A tyrosine stands among the alanines of one target helix, with a phenylalanine-lined hydrophobic patch on one side and a long, partly acidic surface on the other. This is the site on an LXG domain-containing protein from Bacillus, and the binder is a 64-residue, three-helix minibinder.

Target sequence: MGKQPLTEEQFSFVQQYVDLLTTIEEGFVYVINSFEDYSKTESDQMLSDIFAALYQVANVNETLQSIFADDIQEVIDRFETVAEQASQLNGFFNDQRMKEQVIKESLYPAFHAWAQEMEQVLAPYVRI

Starting binder: MSKSKEAISIFKKYAGEFQELIKMVDDLKDEDVDEDEIIEAQLLVLPALQKRIRRFLRRSRRRR

The two are predicted to dock like this:
């Protein structure tokens, strides 16, 4: 199990965090598919919701450091890579060509890889 | 240098309709409240974000 058993509240918190990462992944897939399927008209709203979720992920990462200490610190720190890819969109959110390129080639791949690592290091502490 | 903080701030800048929920959590962290209170606030916010994203995904699948 980890170094200390999680409280019931901490367990629920970590489980919701992991569930959110899966949902963000599905959201990114929707956005990427929308680049070639114009019937998907909610892409800008989805990307905005993904960014809101990722900001809260960054906030939760700080709380996770207090729960798990050094066990997950390296993976948490690598979230900066995801944020750095997203920062390429600063000032370009209305530039569809730039947005498609950054999301498809940089941001989503970085998020996907990072989220996989987080789910792996958190697996011992959550159901399944 | 604040490279990490600047990068993360991009998420907040484009968070759209959730700006007020984000502010609520940020204000609690700035007020040095107990970590349990921060966790409780996040337990309200995380499901709301998840539900919003999933609602859009379901609408995408209901295409006729």

Every structure here, and every gain, loss or lack of change, is computed rather than measured.

The tyrosine is target Y55. Binder helix 1 lies beside it, with F11 and Y14 in the patch around target F51. Helix 2 meets target A52, Y55 and E62, and helix 3 runs from target E9 and F13 to Y30 and M46. Each mutant is built on the current lead and compared with it, beginning with the starting binder.

A15H with V45Y has a strongly negative predicted effect. Binder A15, at the end of helix 1, rests on target A52 and makes a backbone hydrogen bond to target S48; histidine keeps the first contact and loses the second. In helix 3, tyrosine meets target Q56 just as valine does. Both substitutions add bulk without finding new partners, so crowding is plausible, but the cost cannot be assigned to either one.

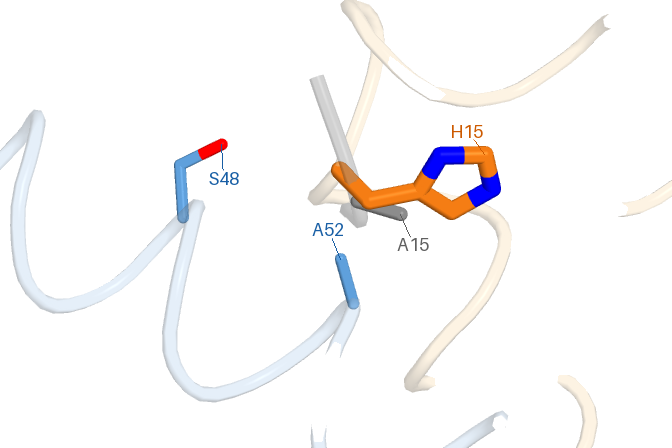
A15H, with the old side chain in gray, the new one in orange, and target S48 and A52 in blue. In every panel, a dashed line is a polar contact in that particular model; the description keeps to bonds found in a majority of the models.

With K29R and R52Q, the modelled interaction gets stronger. Binder K29 in helix 2 has only a salt bridge to target E62. Arginine retains it and adds hydrogen bonds to target T63 and to the side chain and backbone of N59, as its guanidinium group can donate in several directions. In helix 3, glutamine still touches target D49 but gives up the salt bridge to it. The new network is the likelier source of the gain, although neither substitution is tested alone. Both enter the current lead.

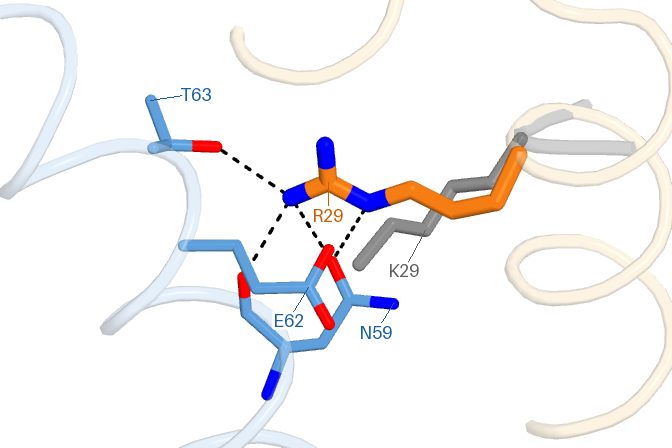
K29R beside target N59, E62 and T63.

The Y14T and Q50R mutant is predicted to bind more weakly. Threonine in helix 1 still touches target F51 and F93, but is too short to replace the tyrosine's hydrogen bond to the backbone of target G91. Arginine in helix 3 preserves the hydrogen bond to target T23 and adds contact with D19 and L20. Losing the tyrosine's reach may be the cause, though the arginine could contribute despite its extra contacts.

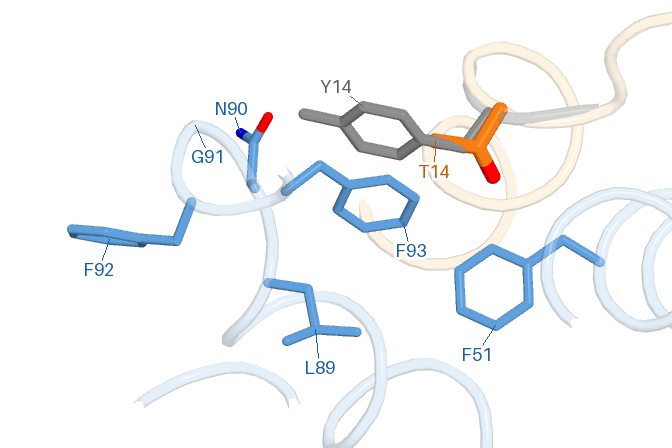
Y14T with target F51 and the stretch from L89 to F93.

F18L has a positive predicted effect. In the loop after binder helix 1, phenylalanine touches only target A52, whereas leucine lies against both D49 and A52. Elsewhere, binder V25 and D26 pick up contacts with target N59, and binder E17 no longer sits close to the like charge of target D49. The smaller side chain may let the loop and helix 2 settle more comfortably. F18L is carried forward.

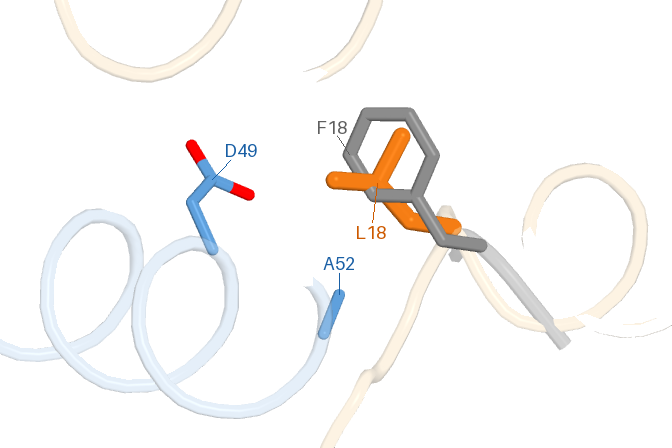
F18L next to target D49 and A52.

L46M with L57I leaves the modelled interaction about the same. Both lie in helix 3. Methionine keeps the leucine's contacts with target F13, Q16 and V60 and extends to Y17 and L20, while isoleucine holds target E26 and M46 but loses Y30. The changes may offset each other or may each matter little, and neither is kept.

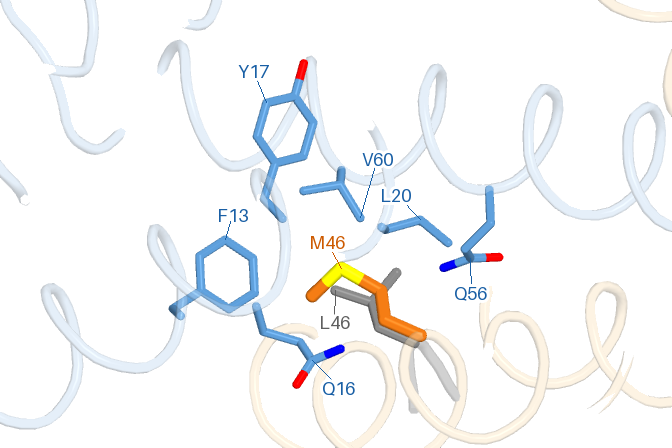
L46M among target F13, Q16, Y17, L20, Q56 and V60.

For K13E with I22F, predicted binding is much weaker. Binder K13 in helix 1 hydrogen-bonds to target N90, which glutamate hardly reaches. In helix 2, phenylalanine adds target Q56 to the isoleucine's contacts with A52 and Y55, but binder V25 and D26 lose their hold on target N59. The ring may push helix 2 out of place, although its effect cannot be separated from that of K13E.

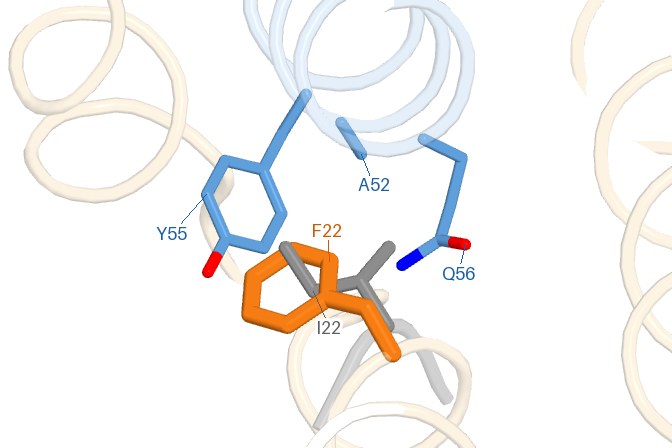
I22F against target A52, Y55 and Q56.

E17D and L57H together are neutral in the prediction. Either acid in the binder loop only grazes target Q45, and histidine in helix 3 covers the same target residues as leucine: E26, Y30 and M46. Binder position 57 appears to accept a more polar side chain. The current lead stands.

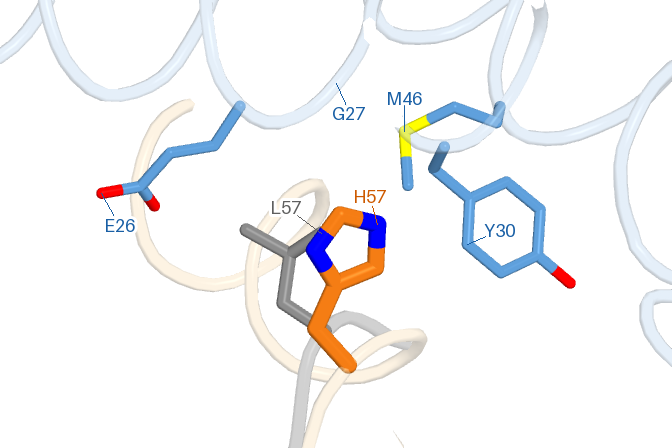
L57H near target E26, G27, Y30 and M46.

A15L makes the modelled interaction much weaker. Like histidine earlier, leucine stays on target A52 but loses the backbone hydrogen bond to target S48, and binder V25 also leaves target N59. This substitution comes alone, so the loss traces to binder position 15. The end of helix 1 probably approaches the target too closely to fit a large side chain, even a hydrophobic one.

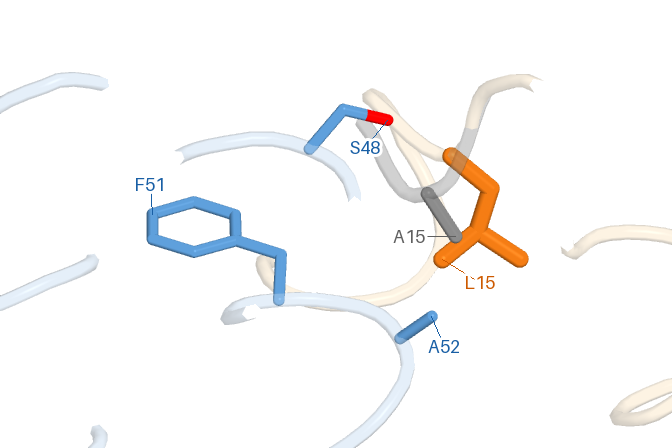
A15L with target S48, F51 and A52.

I22V makes little difference to predicted binding and is not adopted. Valine, one carbon smaller and also beta-branched, preserves the helix 2 contacts with target A52 and Y55. A few contacts elsewhere drop out, including the backbone hydrogen bond from binder G16 to target S48, at no evident cost. A compact aliphatic group seems sufficient here.

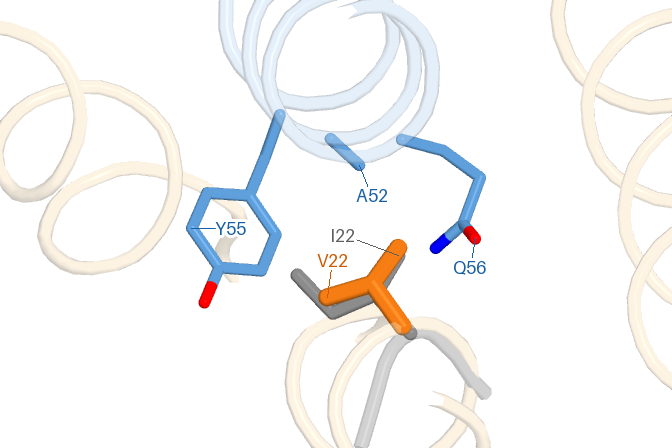
I22V beside target A52, Y55 and Q56.

The predicted effect of D36E is neutral. Binder D36, early in helix 3, sits near the like charge of target E9, while glutamate has no lasting contact with the target. Separating two acids might be expected to help, but any repulsion here is perhaps already screened by solvent. The current lead keeps aspartate.

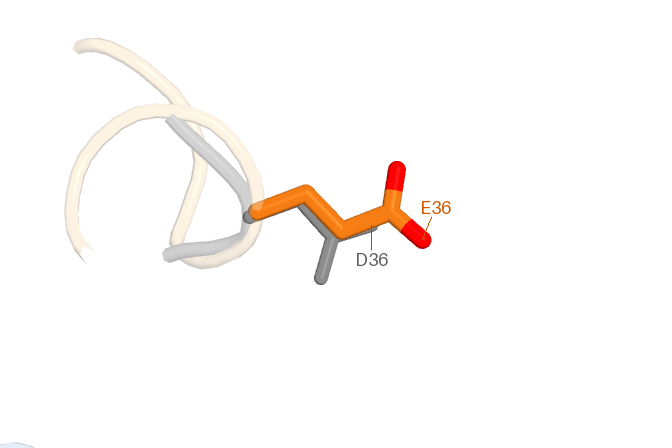
D36E on the binder, with no target residue near enough to draw.

The L49W mutant is predicted to bind far more weakly. Binder L49, in the middle of helix 3, lies on target A52, A53 and Q56. Tryptophan meets the same residues, while binder L18, V25 and V45 lose contact with target D49, N59 and Q56, respectively. Alanines let a neighbouring helix come close, and the large indole probably acts as a wedge there, disturbing the loop and both helices 2 and 3.

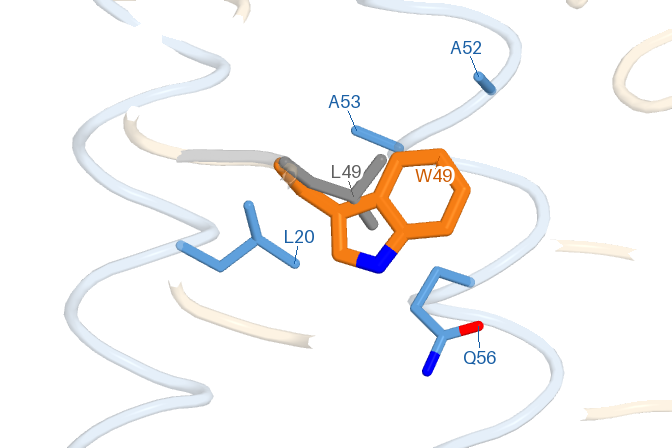
L49W with target L20, A52, A53 and Q56.

With E35D, predicted binding is essentially unchanged. Glutamate at the start of binder helix 3 only brushes target T63 and S66 in the current lead, and the shorter aspartate forms a hydrogen bond to S66. A bond at the rim competes with water, which may be why it earns nothing. The substitution is left out.

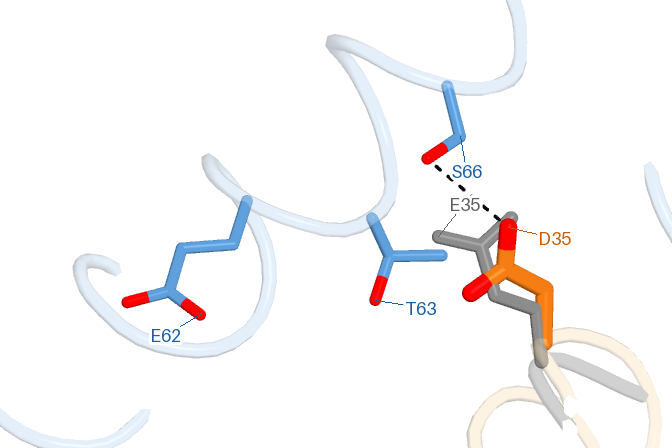
E35D near target E62, T63 and S66.

When Y14V is paired with L46M, the modelled interaction gets much weaker. Valine maintains contact with target F51 and F93 and the backbone bond to S48, but loses target N90 and the hydrogen bond to the G91 backbone. Methionine again reaches target Y17 and L20. Since L46M has appeared in a neutral pair, and both mutants that shorten binder Y14 fare worse, the missing tyrosine is the likelier cause. Its ring can cover hydrophobic surface while its hydroxyl reaches the target loop; valine and threonine cannot span that distance and are also less suited to helices.

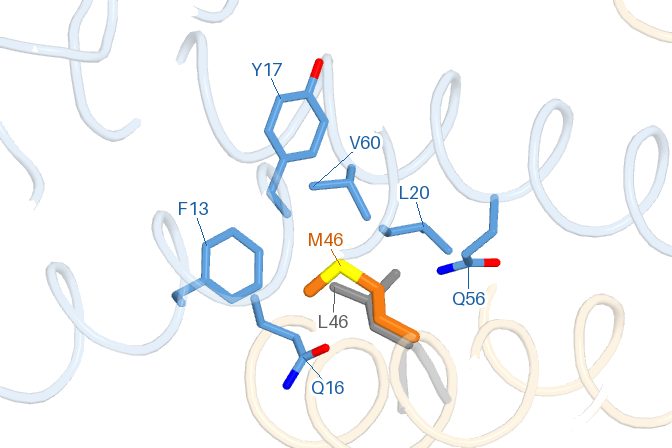
L46M surrounded by target F13, Q16, Y17, L20, Q56 and V60.

A15S with L57F has no appreciable predicted effect, so the current lead stays. Phenylalanine in helix 3 trades target Y30 for G27 and keeps E26 and M46. Serine remains on target A52 and, like histidine and leucine, loses the backbone hydrogen bond to target S48. That bond alone is therefore unlikely to explain the earlier losses at binder position 15. Side-chain size fits all three variants better.

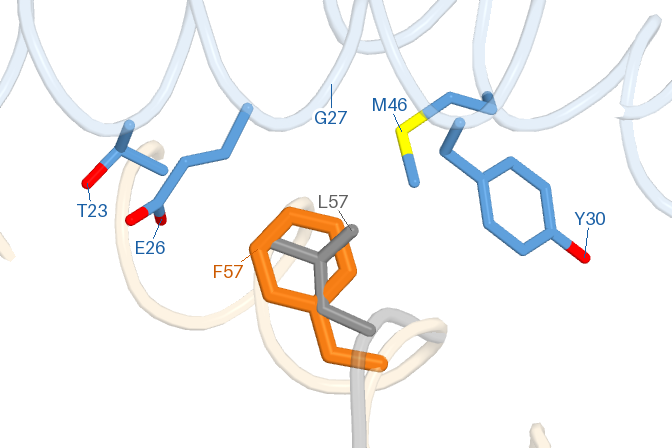
L57F with target T23, E26, G27, Y30 and M46.

The L43R and F56I mutant is predicted to bind more tightly. Binder L43 in helix 3 lies against target E9, S12, F13 and Q16. Arginine gives up S12 and Q16, keeps F13 and forms a salt bridge with E9, placing a positive charge where the binder otherwise offers the acids D36 and E40. Farther along the helix, isoleucine retains the phenylalanine's contacts with target E42, Q45 and M46 and adds Y30. Charge pairing, better packing or both could account for the gain. Both substitutions join the current lead.

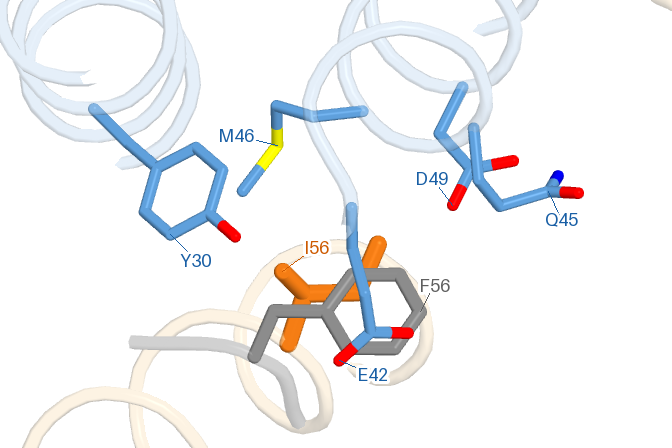
F56I among target Y30, E42, Q45, M46 and D49.

S4H leaves predicted binding about where it is. Serine near the start of binder helix 1 has no persistent target partner in the current lead, and histidine gains a hydrogen bond to target E80. As with E35D, an extra polar contact at the edge seems to be worth little, and it is not retained.

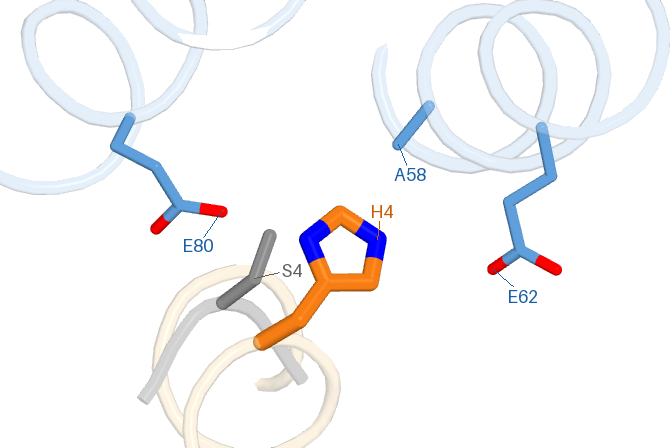
S4H near target A58, E62 and E80.

Combining S4H with L57I is neutral for the modelled interaction, and neither is adopted. This time histidine only skims target E62 and E80, suggesting that its hydrogen bond is easily lost. Isoleucine in helix 3 again keeps target E26 and M46 and lets go of Y30, so that contact appears dispensable for binder position 57.

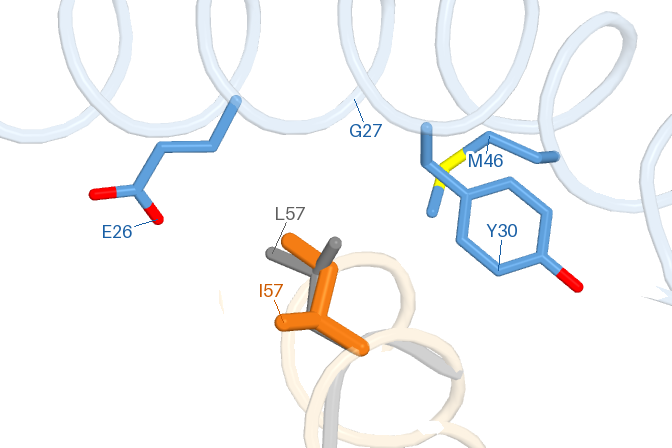
L57I beside target E26, G27, Y30 and M46.

R58Y produces no clear change in predicted binding. Neither arginine nor tyrosine makes a sustained target contact from this position late in binder helix 3, which is consistent with the outcome. Arginine stays.

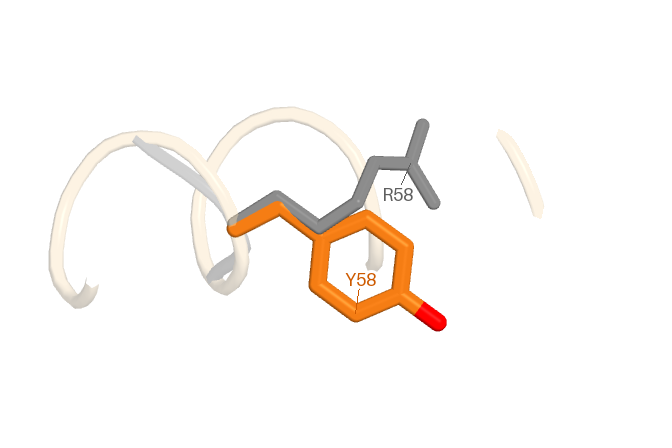
R58Y on the binder, with no target residue within drawing distance.

The best design overall carries F18L, K29R, L43R, R52Q and F56I. It is predicted to bind far more tightly than the starting binder, and its interface is modelled with confidence.

Final binder: MSKSKEAISIFKKYAGELQELIKMVDDLRDEDVDEDEIIEAQRLVLPALQKQIRRILRRSRRRR

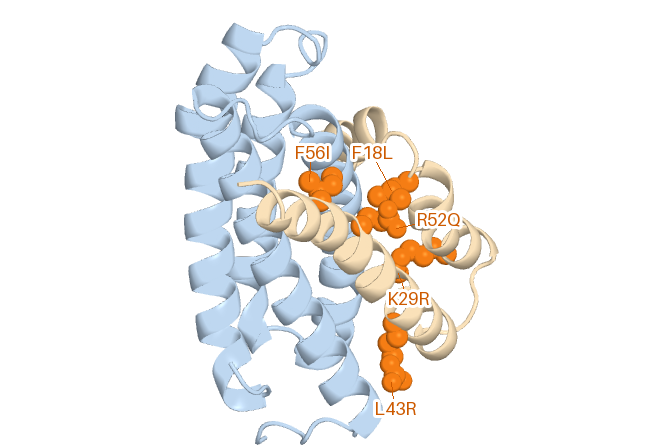
The final complex, with the target in pale blue, the binder in pale orange, and side chains that differ from the start as orange spheres.

The predictions favor a closely fitted hydrophobic center over target A52, A53 and Y55. On the binder, this means a small residue at 15 (alanine, with serine tolerated), leucine rather than phenylalanine at 18, isoleucine or valine at 22, and leucine rather than tryptophan at 49. The patch around target F51 holds aromatic side chains. Binder F11 sits there throughout, though it is never varied, and Y14 appears worth keeping for its reach to the target G91 backbone, judging from paired substitutions.

Around that center, the predictions favor long, positively charged side chains facing target acids: arginine at binder 29 for target E62, N59 and T63, and arginine at 43 for target E9 and F13. These gains arrive together with glutamine at 52 and isoleucine at 56, respectively, so the credit is shared. Binder position 46 appears to accept leucine or methionine, position 57 tolerates varied medium or large side chains, and the substitutions tried at 4, 17, 35, 36 and 58 offer little. Above all, the predictions argue against adding bulk where the binder meets target A52, clearly at positions 15 and 49 and possibly at 22, and against shortening the tyrosine at 14.